Nanobody mutations at the interface with a bacterial primase-associated protein

The starting design is a 120-residue nanobody (VHH) modelled against a DNA primase/nucleoside triphosphatase C-terminal domain-containing protein from Gammaproteobacteria, possibly just one domain of it. All structures and outcomes here are computed, with binding changes scored from predictions rather than measured at the bench.

Target: MPNPLKVLDHSFKSQMEAEQFFYGIRDKYLAIGGDIKDSADFDLLCELYVKYCEYTDWPLPASPIAFYTRNISRGVGPKGGTTQGFVVKFNNGSEQEFSAKRAIRALASR

Starting nanobody: EVQLVESGGGLVQPGGSLTLSCAASGSTISNYELAWYRQAPGKKRELVAGITHFGAAVYMDSVKGRFTISRDNAKNSVYLQMNSLRAEDTAVYYCAALDLASDYDEDDYWGQGTLVTVSS

Predicted complex (target, then binder):
């Protein structure tokens, strides 16, 4: 079932297409490490995250200045174990983990 | 699985104060983003305040300067200090433990709610 969405100048015909695109960015930086900043990848992630907060009414604590990727450990139970995700860094020194899939779903549902 | 139980709601006069508490059980909340939401009759649920597992707090504009969210991971609890209450703050307040990094929102947990009524 297609739910098209747009992030900056990128148009996606479906949530799955957008997920594959952003997972490509995630996997690239999981491999090479370091911060995602001052780049087209940063601009895309910034729009994604800012719109995610807007559509879910989560206030931004400050301006995003970078992203990075890491393996994220979860607790116990069927959903436990390690997942891979993005972290946004803000200009006030705080950070927030977020799911690209949840963010894409929020954008596509508008 | 996390179970959340809110307490501290009640009837209060405008300008008054209340402290809401939310006790978690089942698992530690130390890795969750914690939040208070509220829902007034005939309105959709809205985020009031959130606090990250790193301790950074965010607030909706209408409560900034009046409400303070805090967490105590050792007591497995989250709190909302509400000062200078107004009639428009009347709502059922819900505690939430959110796993914002999870691809699935079934990893989020919600309390049953506690009623706050601000009335003369």
């Amino acid at each position: 079932m297609p739910n098209p969405l747009k992030v900056l100048d990128h148009s996606f015909k479906s949530q799955m297409e957008a997920e594959q695109f952003f997972y490509g960015i995630r996997d690239k930086y999981l491999a090479i490490g370091g911060d995602i900043k001052d780049s087209a990848d940063f601009d895309l992630l910034c729009e994604l995250y800012v719109k995610y907060c807007e559509y879910t009414d989560w206030p931004l604590p400050a301006s995003p200045i970078a992203f990075y990727t890491r393996n994220i450990s979860r607790g116990v139970g069927p959903k436990g174990g390690t997942t891979q995700g993005f972290v946004v860094k803000f200009n006030n020194g705080s950070e927030q983990e977020f799911s690209a899939k949840r963010a894409i779903r929020a954008l596509a549902s508008r | 699985e996390v179970q959340l139980v809110e307490s501290g709601g009640g009837l209060v006069q405008p300008g008054g104060s209340l402290t809401l508490s939310c006790a978690a059980s089942g698992s530690t909340i130390s890795n969750y983003e914690l939040a208070w939401y509220r829902q007034a009759p005939g309105k959709k649920r809205e985020l009031v305040a959130g606090i990250t597992h790193f301790g950074a707090a965010v607030y909706m504009d209408s409560v900034k300067g009046r409400f303070t969210i805090s967490r105590d991971n050792a007591k497995n609890s989250v709190y909302l200090q509400m000062n200078s209450l107004r009639a428009e703050d009347t709502a059922v307040y819900y505690c939430a433990a959110l796993d914002l990094a999870s691809d699935y929102d079934e990893d989020d947990y919600w309390g049953q709610g506690t009623l706050v009524t601000v009335s003369s």

Numbering is sequential along each chain, with no antibody scheme, and every mutation is in the nanobody. Its Ala35, Leu47, Val58, Leu98 and Leu100 gather around Trp58 in a target loop. CDR2 lies against the target strand carrying Glu95 and Glu97, while the acidic CDR3 meets target Arg74, Ser99, Lys101 and Arg102. This design is the current lead until a mutant replaces it.

1. Ala101 to Ser adds a hydroxyl to a CDR3 methyl group resting on target Ile72 and Glu97. The mutant underperforms in silico. It yields no reliable pose, so one can only suggest that a polar group is unwelcome beside the target's isoleucine.

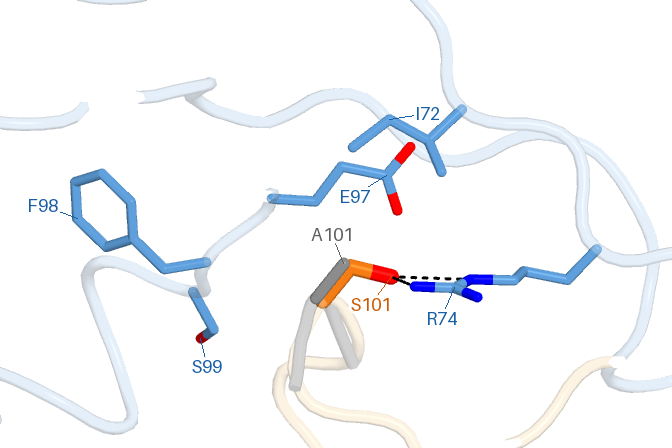
Ala101 to Ser, with the old side chain gray, the new one orange and target residues, including Ile72 and Glu97, blue. Throughout, dashed lines are the polar contacts of just the one model drawn; only those that persist from model to model count as bonds in the text.

2. Phe54 to His is paired with Ser102 to Asp. The CDR2 phenylalanine leans on target Glu95, and the CDR3 serine grazes target Arg74, Ser99 and Arg102. This pair is inferior by the score. Its placement is too uncertain to read contacts from, and either mutation could be responsible.

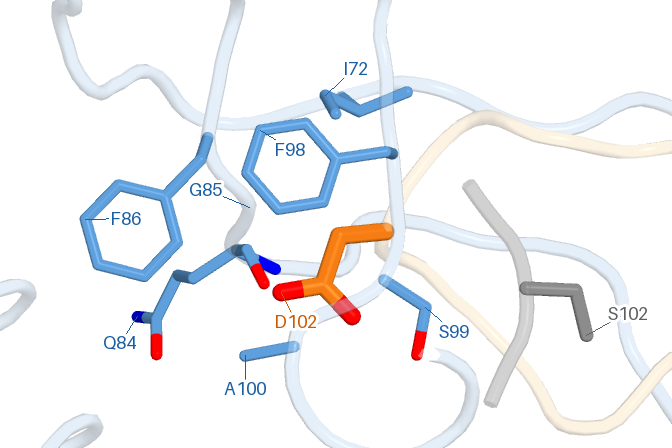
Ser102 to Asp, overlaid on the earlier pose, near target Ile72, Phe98 and Ser99.

3. Asp103 to Thr and Tyr104 to Glu shift a negative charge along CDR3. The aspartate hydrogen-bonds to target Ser99 and lies against Lys101, while the tyrosine skims target Lys101 and Arg102. In silico, the combination underperforms. No dependable complex emerges, though losing the aspartate's hydrogen bond is one plausible cost.

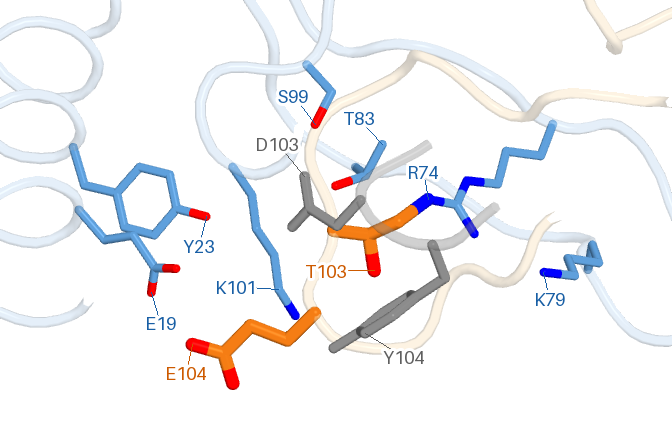
Asp103 to Thr and Tyr104 to Glu, with target Tyr23, Ser99 and Lys101.

4. Thr52 to Asn changes a CDR2 residue that only just reaches target Gln96. The mutant outperforms the start in silico and becomes the current lead. Asn52 rests against target Gln96 and hydrogen-bonds both to it and to the Glu95 backbone. Its amide probably reaches partners that the shorter threonine cannot.

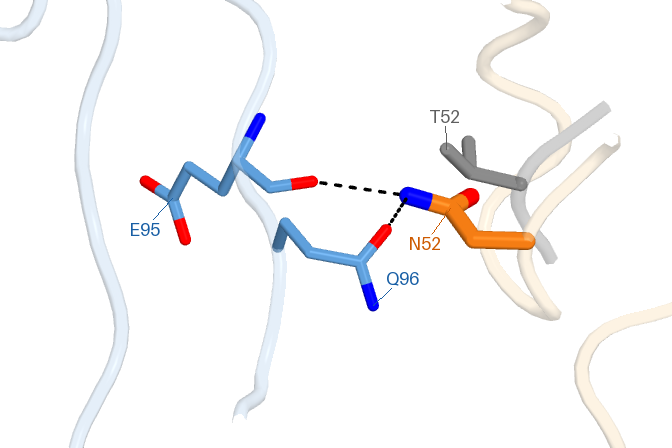
Thr52 to Asn beside target Glu95 and Gln96.

5. Asp105 to Ser removes a CDR3 carboxylate that forms a salt bridge with target Arg105. The score is essentially level, so Asp105 stays. The serine merely brushes target Arg102, but nanobody Lys44 gains a salt bridge with target Asp57, which may offset the loss.

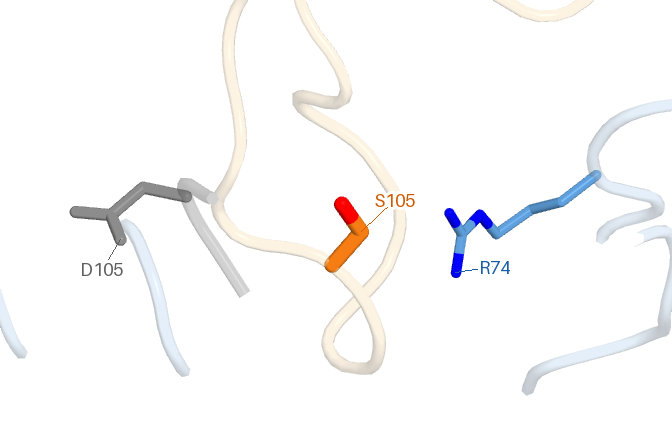
Asp105 to Ser near target Arg74, with the old binder laid onto the new pose.

6. Asp103 to Leu replaces a residue that, in the current lead, hydrogen-bonds to target Tyr23 and Ser99, touches Lys101 and has a backbone hydrogen bond to Arg105. By the score, leucine is inferior. The mutant cannot be placed with confidence, but a hydrocarbon side chain has no way to keep the carboxylate's hydrogen bonds, which likely matters.

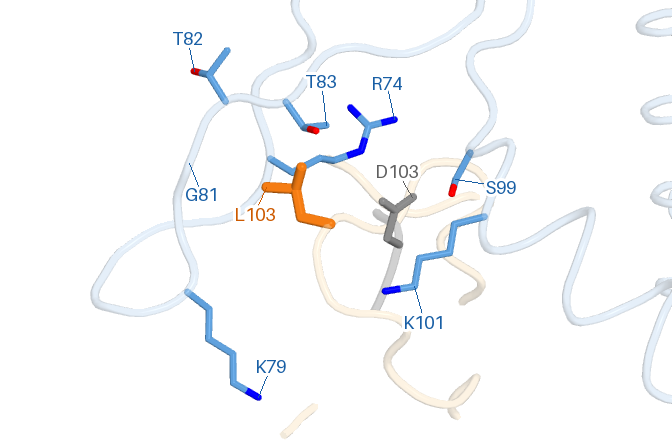
Asp103 to Leu, with target Arg74, Ser99 and Lys101.

7. His53 to Arg alters a CDR2 residue that sits against target Glu97 and hydrogen-bonds to it. This mutant is superior by the score and is carried forward. Arg53 makes a salt bridge with that glutamate, which apparently outweighs any repulsion from nearby target Arg70.

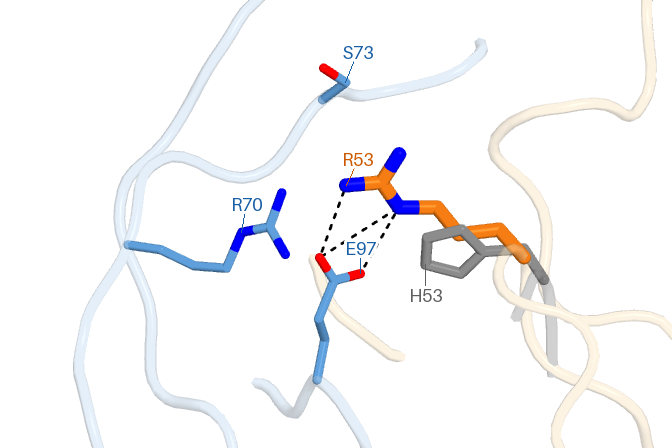
His53 to Arg among target Arg70, Ser73 and Glu97.

8. Ser102 to Ala strips the hydroxyl from a residue that now has a backbone hydrogen bond to target Arg102. It underperforms the current lead in silico. Alanine makes only glancing contact with target Ser99 and Arg102. Although nanobody Tyr104 picks up target Lys101, nanobody Asp105 loses its salt bridge with target Arg105, so serine may help hold CDR3 in shape.

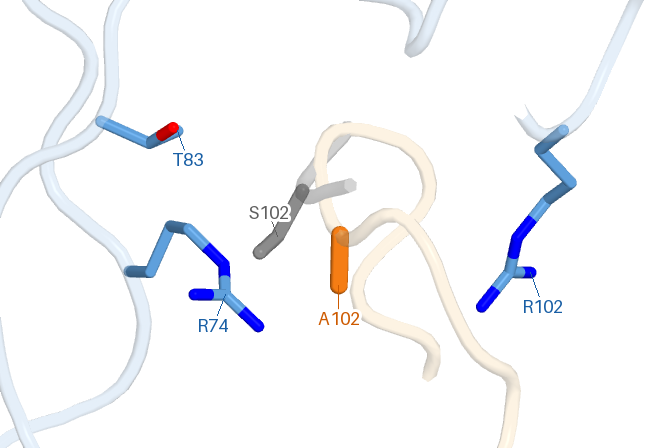
Ser102 to Ala, with target Arg74, Thr83 and Arg102.

9. Glu33 to Leu removes a CDR1 acid that hydrogen-bonds to target Gln96 but sits near the like-charged Glu97. The two designs are about even in silico, and the mutation is not kept. Leucine settles against target Trp58. Added packing and reduced repulsion may roughly balance the lost hydrogen bond.

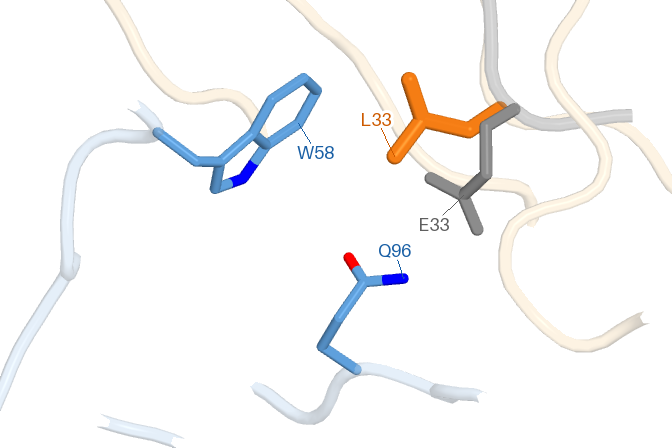
Glu33 to Leu beside target Trp58 and Gln96.

10. Glu33 to Thr puts a small polar residue in place of the same acid near target Gln96 and Glu97. Threonine proves superior by the score and joins the current lead. Like leucine, it meets target Trp58 and removes the charge, so its advantage presumably lies in its smaller size or its hydroxyl.

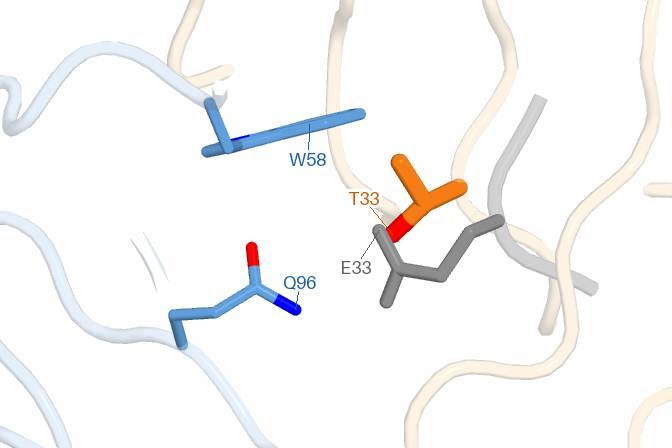
Glu33 to Thr beside target Trp58 and Gln96.

11. Tyr104 to Ile exchanges a CDR3 ring in light contact with target Lys101 and Arg102 for a branched chain. The result is inferior by the score. Isoleucine is just as peripheral, grazing target Lys79 and Thr83, and these contacts do not explain the drop.

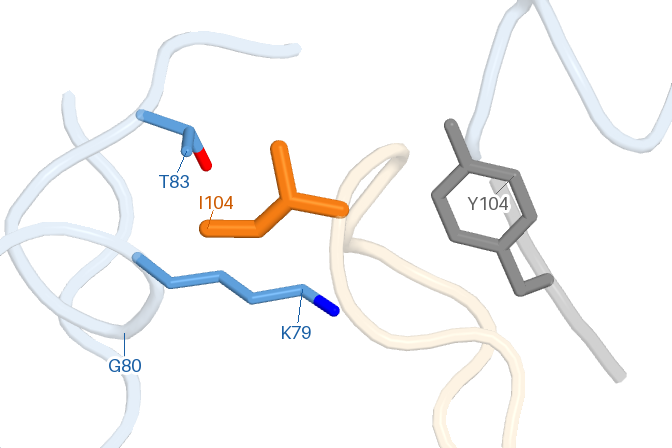
Tyr104 to Ile near target Lys79 and Thr83, with the old binder laid onto the new pose.

12. Asn52 to Lys swaps the amide bonded to target Gln96 and the Glu95 backbone for a long, charged chain. This mutant underperforms in silico by a wide margin. Lysine keeps the backbone bond and still touches target Gln96, but no longer hydrogen-bonds to it. The site seems to prefer a compact group that satisfies both partners.

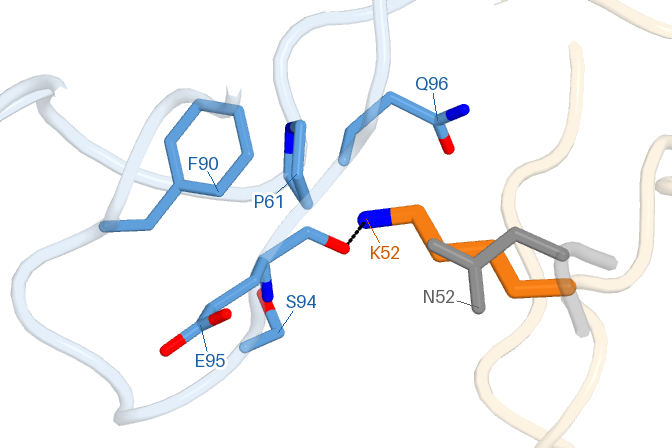
Asn52 to Lys, with target Pro61, Glu95 and Gln96.

13. Asn52 to Tyr comes with Asp107 to Tyr. The asparagine links to target Glu95 and Gln96, and the CDR3 aspartate forms a salt bridge with target Lys79. Together the mutations are inferior by the score. Nanobody Tyr52 hydrogen-bonds to target Trp58 and lies against it, Pro61 and Gln96. Nanobody Tyr107 rests on target Lys79, and nanobody Ala35 regains target Trp58. The extra packing probably fails to repay the lost polar pairings, though the two sites cannot be separated.

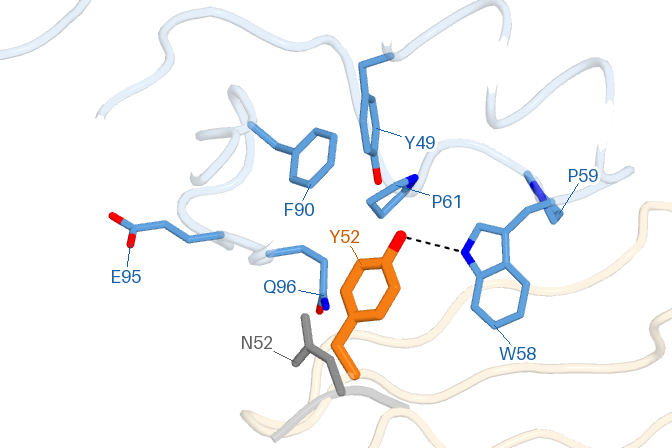
Asn52 to Tyr, with target Trp58, Pro61, Glu95 and Gln96.

14. Asn52 to Leu keeps roughly the size of the residue bonded to target Glu95 and Gln96 while removing its polarity. Leucine underperforms in silico. It nestles against target Pro61 and Gln96, and nanobody Ala35 again meets target Trp58, but the hydrogen bonds are gone. This suggests that asparagine's value comes from its amide more than from filling space.

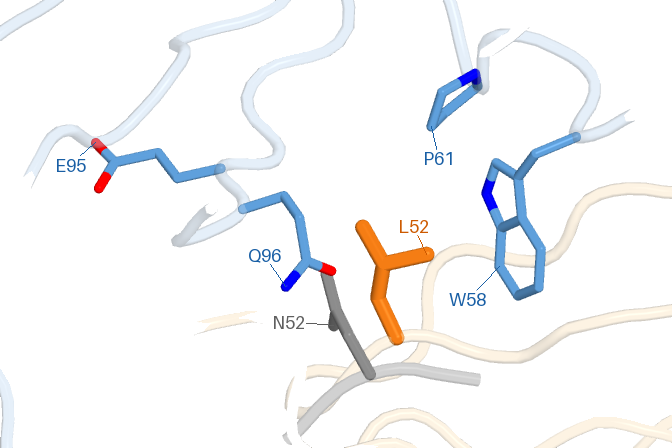
Asn52 to Leu among target Trp58, Pro61, Glu95 and Gln96.

15. Leu98 to Ile moves the branch point of a CDR3 side chain lying on target Trp58. The isomer is inferior by the score. Ile98 leaves the tryptophan and only skims target Arg102, while nanobody Asp107 gains packing against target Lys79. Branching next to the backbone likely makes the ring harder to reach.

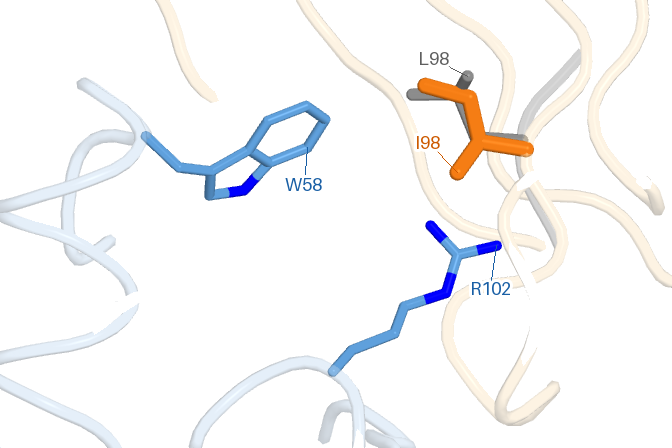
Leu98 to Ile, with target Trp58 and Arg102.

16. Val58 to Gln and Leu100 to Phe enlarge two residues touching target Trp58. The CDR2 valine also covers target Pro59 and Pro61, and the CDR3 leucine pairs backbone to backbone with target Ser99. In silico, this mutant underperforms heavily. Both new residues still touch the tryptophan. Glutamine trades proline packing for a hydrogen bond to the target Pro59 backbone, while phenylalanine keeps the backbone pairing and adds target Tyr52, Gln96 and Phe98. Lost nonpolar cover, crowding or both could be the cause.

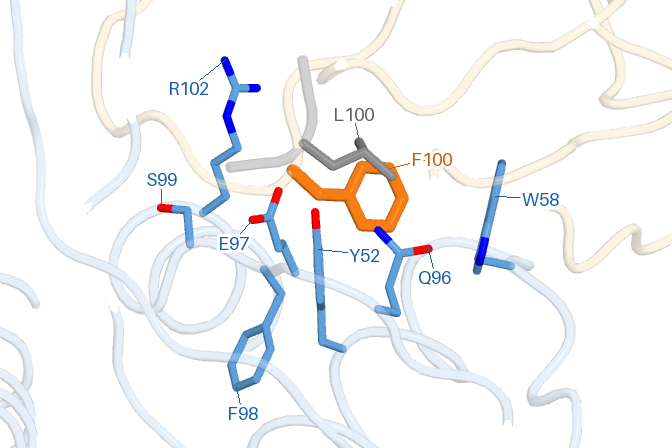
Leu100 to Phe, with target Tyr52, Trp58, Gln96, Phe98 and Ser99.

17. Phe54 to Gln and Ala56 to Val change CDR2 residues that, in the current lead, hardly reach target Glu95 and Ser94, respectively. The mutant is far superior by the score, and both mutations are kept. Gln54 lies along target Glu95 and hydrogen-bonds to its backbone, and Val56 sits on target Ser94. In CDR1, Asn31 also gains contact with target Ser73 and Arg74, including a hydrogen bond to the latter's backbone. The nanobody seems to seat more closely, but neither mutation can be credited alone.

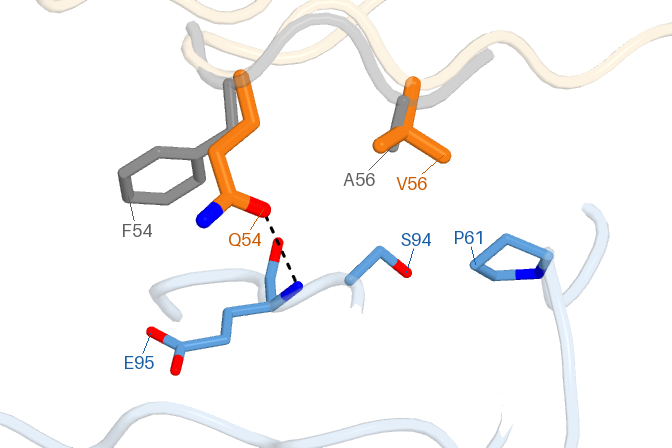
Phe54 to Gln and Ala56 to Val, with target Pro61, Ser94 and Glu95.

18. Asn52 to Ser and Asp103 to Thr introduce short hydroxyl side chains. The asparagine bonds to target Glu95 and Gln96, and the aspartate engages target Ser99, Lys101 and Arg105. By the score, the pair is markedly inferior. Serine scarcely reaches target Gln96, threonine keeps target Lys101 and Arg105 but loses Ser99, and nanobody Asn31 slips off target Ser73. Missing hydrogen bonds at both sites probably contribute.

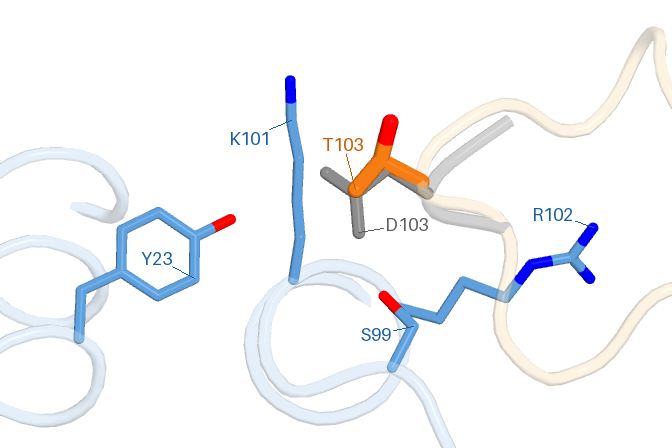
Asp103 to Thr, with target Tyr23, Ser99, Lys101 and Arg102.

19. Ala101 to Asn enlarges the small residue tucked against target Ile72 and Glu97. It greatly underperforms the current lead in silico. Asparagine touches the same partners, while nanobody Asn31 loses its packing on target Ser73. Taken with the serine mutant here, this suggests a tight spot that tolerates added bulk or polarity poorly.

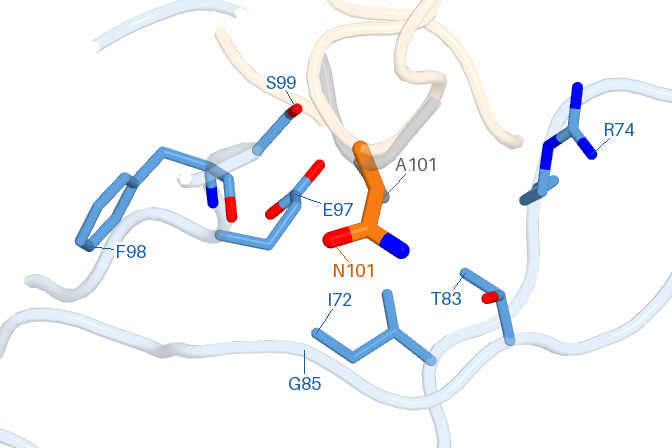
Ala101 to Asn, with target Ile72, Arg74 and Glu97.

The best design overall is mutant 17, which carries Glu33 to Thr, Thr52 to Asn, His53 to Arg, Phe54 to Gln and Ala56 to Val. It far outperforms the start in silico, and its interface is predicted with confidence.

Final nanobody: EVQLVESGGGLVQPGGSLTLSCAASGSTISNYTLAWYRQAPGKKRELVAGINRQGVAVYMDSVKGRFTISRDNAKNSVYLQMNSLRAEDTAVYYCAALDLASDYDEDDYWGQGTLVTVSS

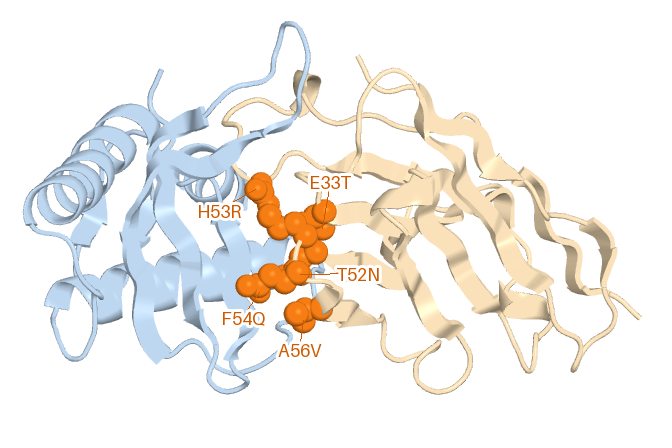
The whole final complex, with the target pale blue, the nanobody pale orange and the side chains that differ from the start as orange spheres.

The predictions favor a binder that surrounds target Trp58 with modest, mostly nonpolar side chains, here Thr33, Ala35, Leu47, Val58 and Leu98. Along the target strand from Ser94 to Glu97, they favor a CDR2 with amides at 52 and 54 to hydrogen-bond to the backbone, arginine at 53 to pair with target Glu97, and valine at 56, although the evidence for 54 and 56 is joint. In CDR3, they favor keeping Ala101 small and retaining Ser102, Asp103 and Tyr104, along with the backbone pairing of Leu100 to target Ser99. The loop's other aspartates complement target Arg74, Arg102 and Arg105, though nanobody Asp105 appears replaceable.

The things to avoid in the binder are larger or polar residues at 101, lysine or hydrophobic residues at 52, isoleucine at 98, loss of the carboxylate at 103, and enlarging 58 and 100 together. On this surface, extra packing tends to lower predicted binding when it comes at the cost of well-placed hydrogen bonds.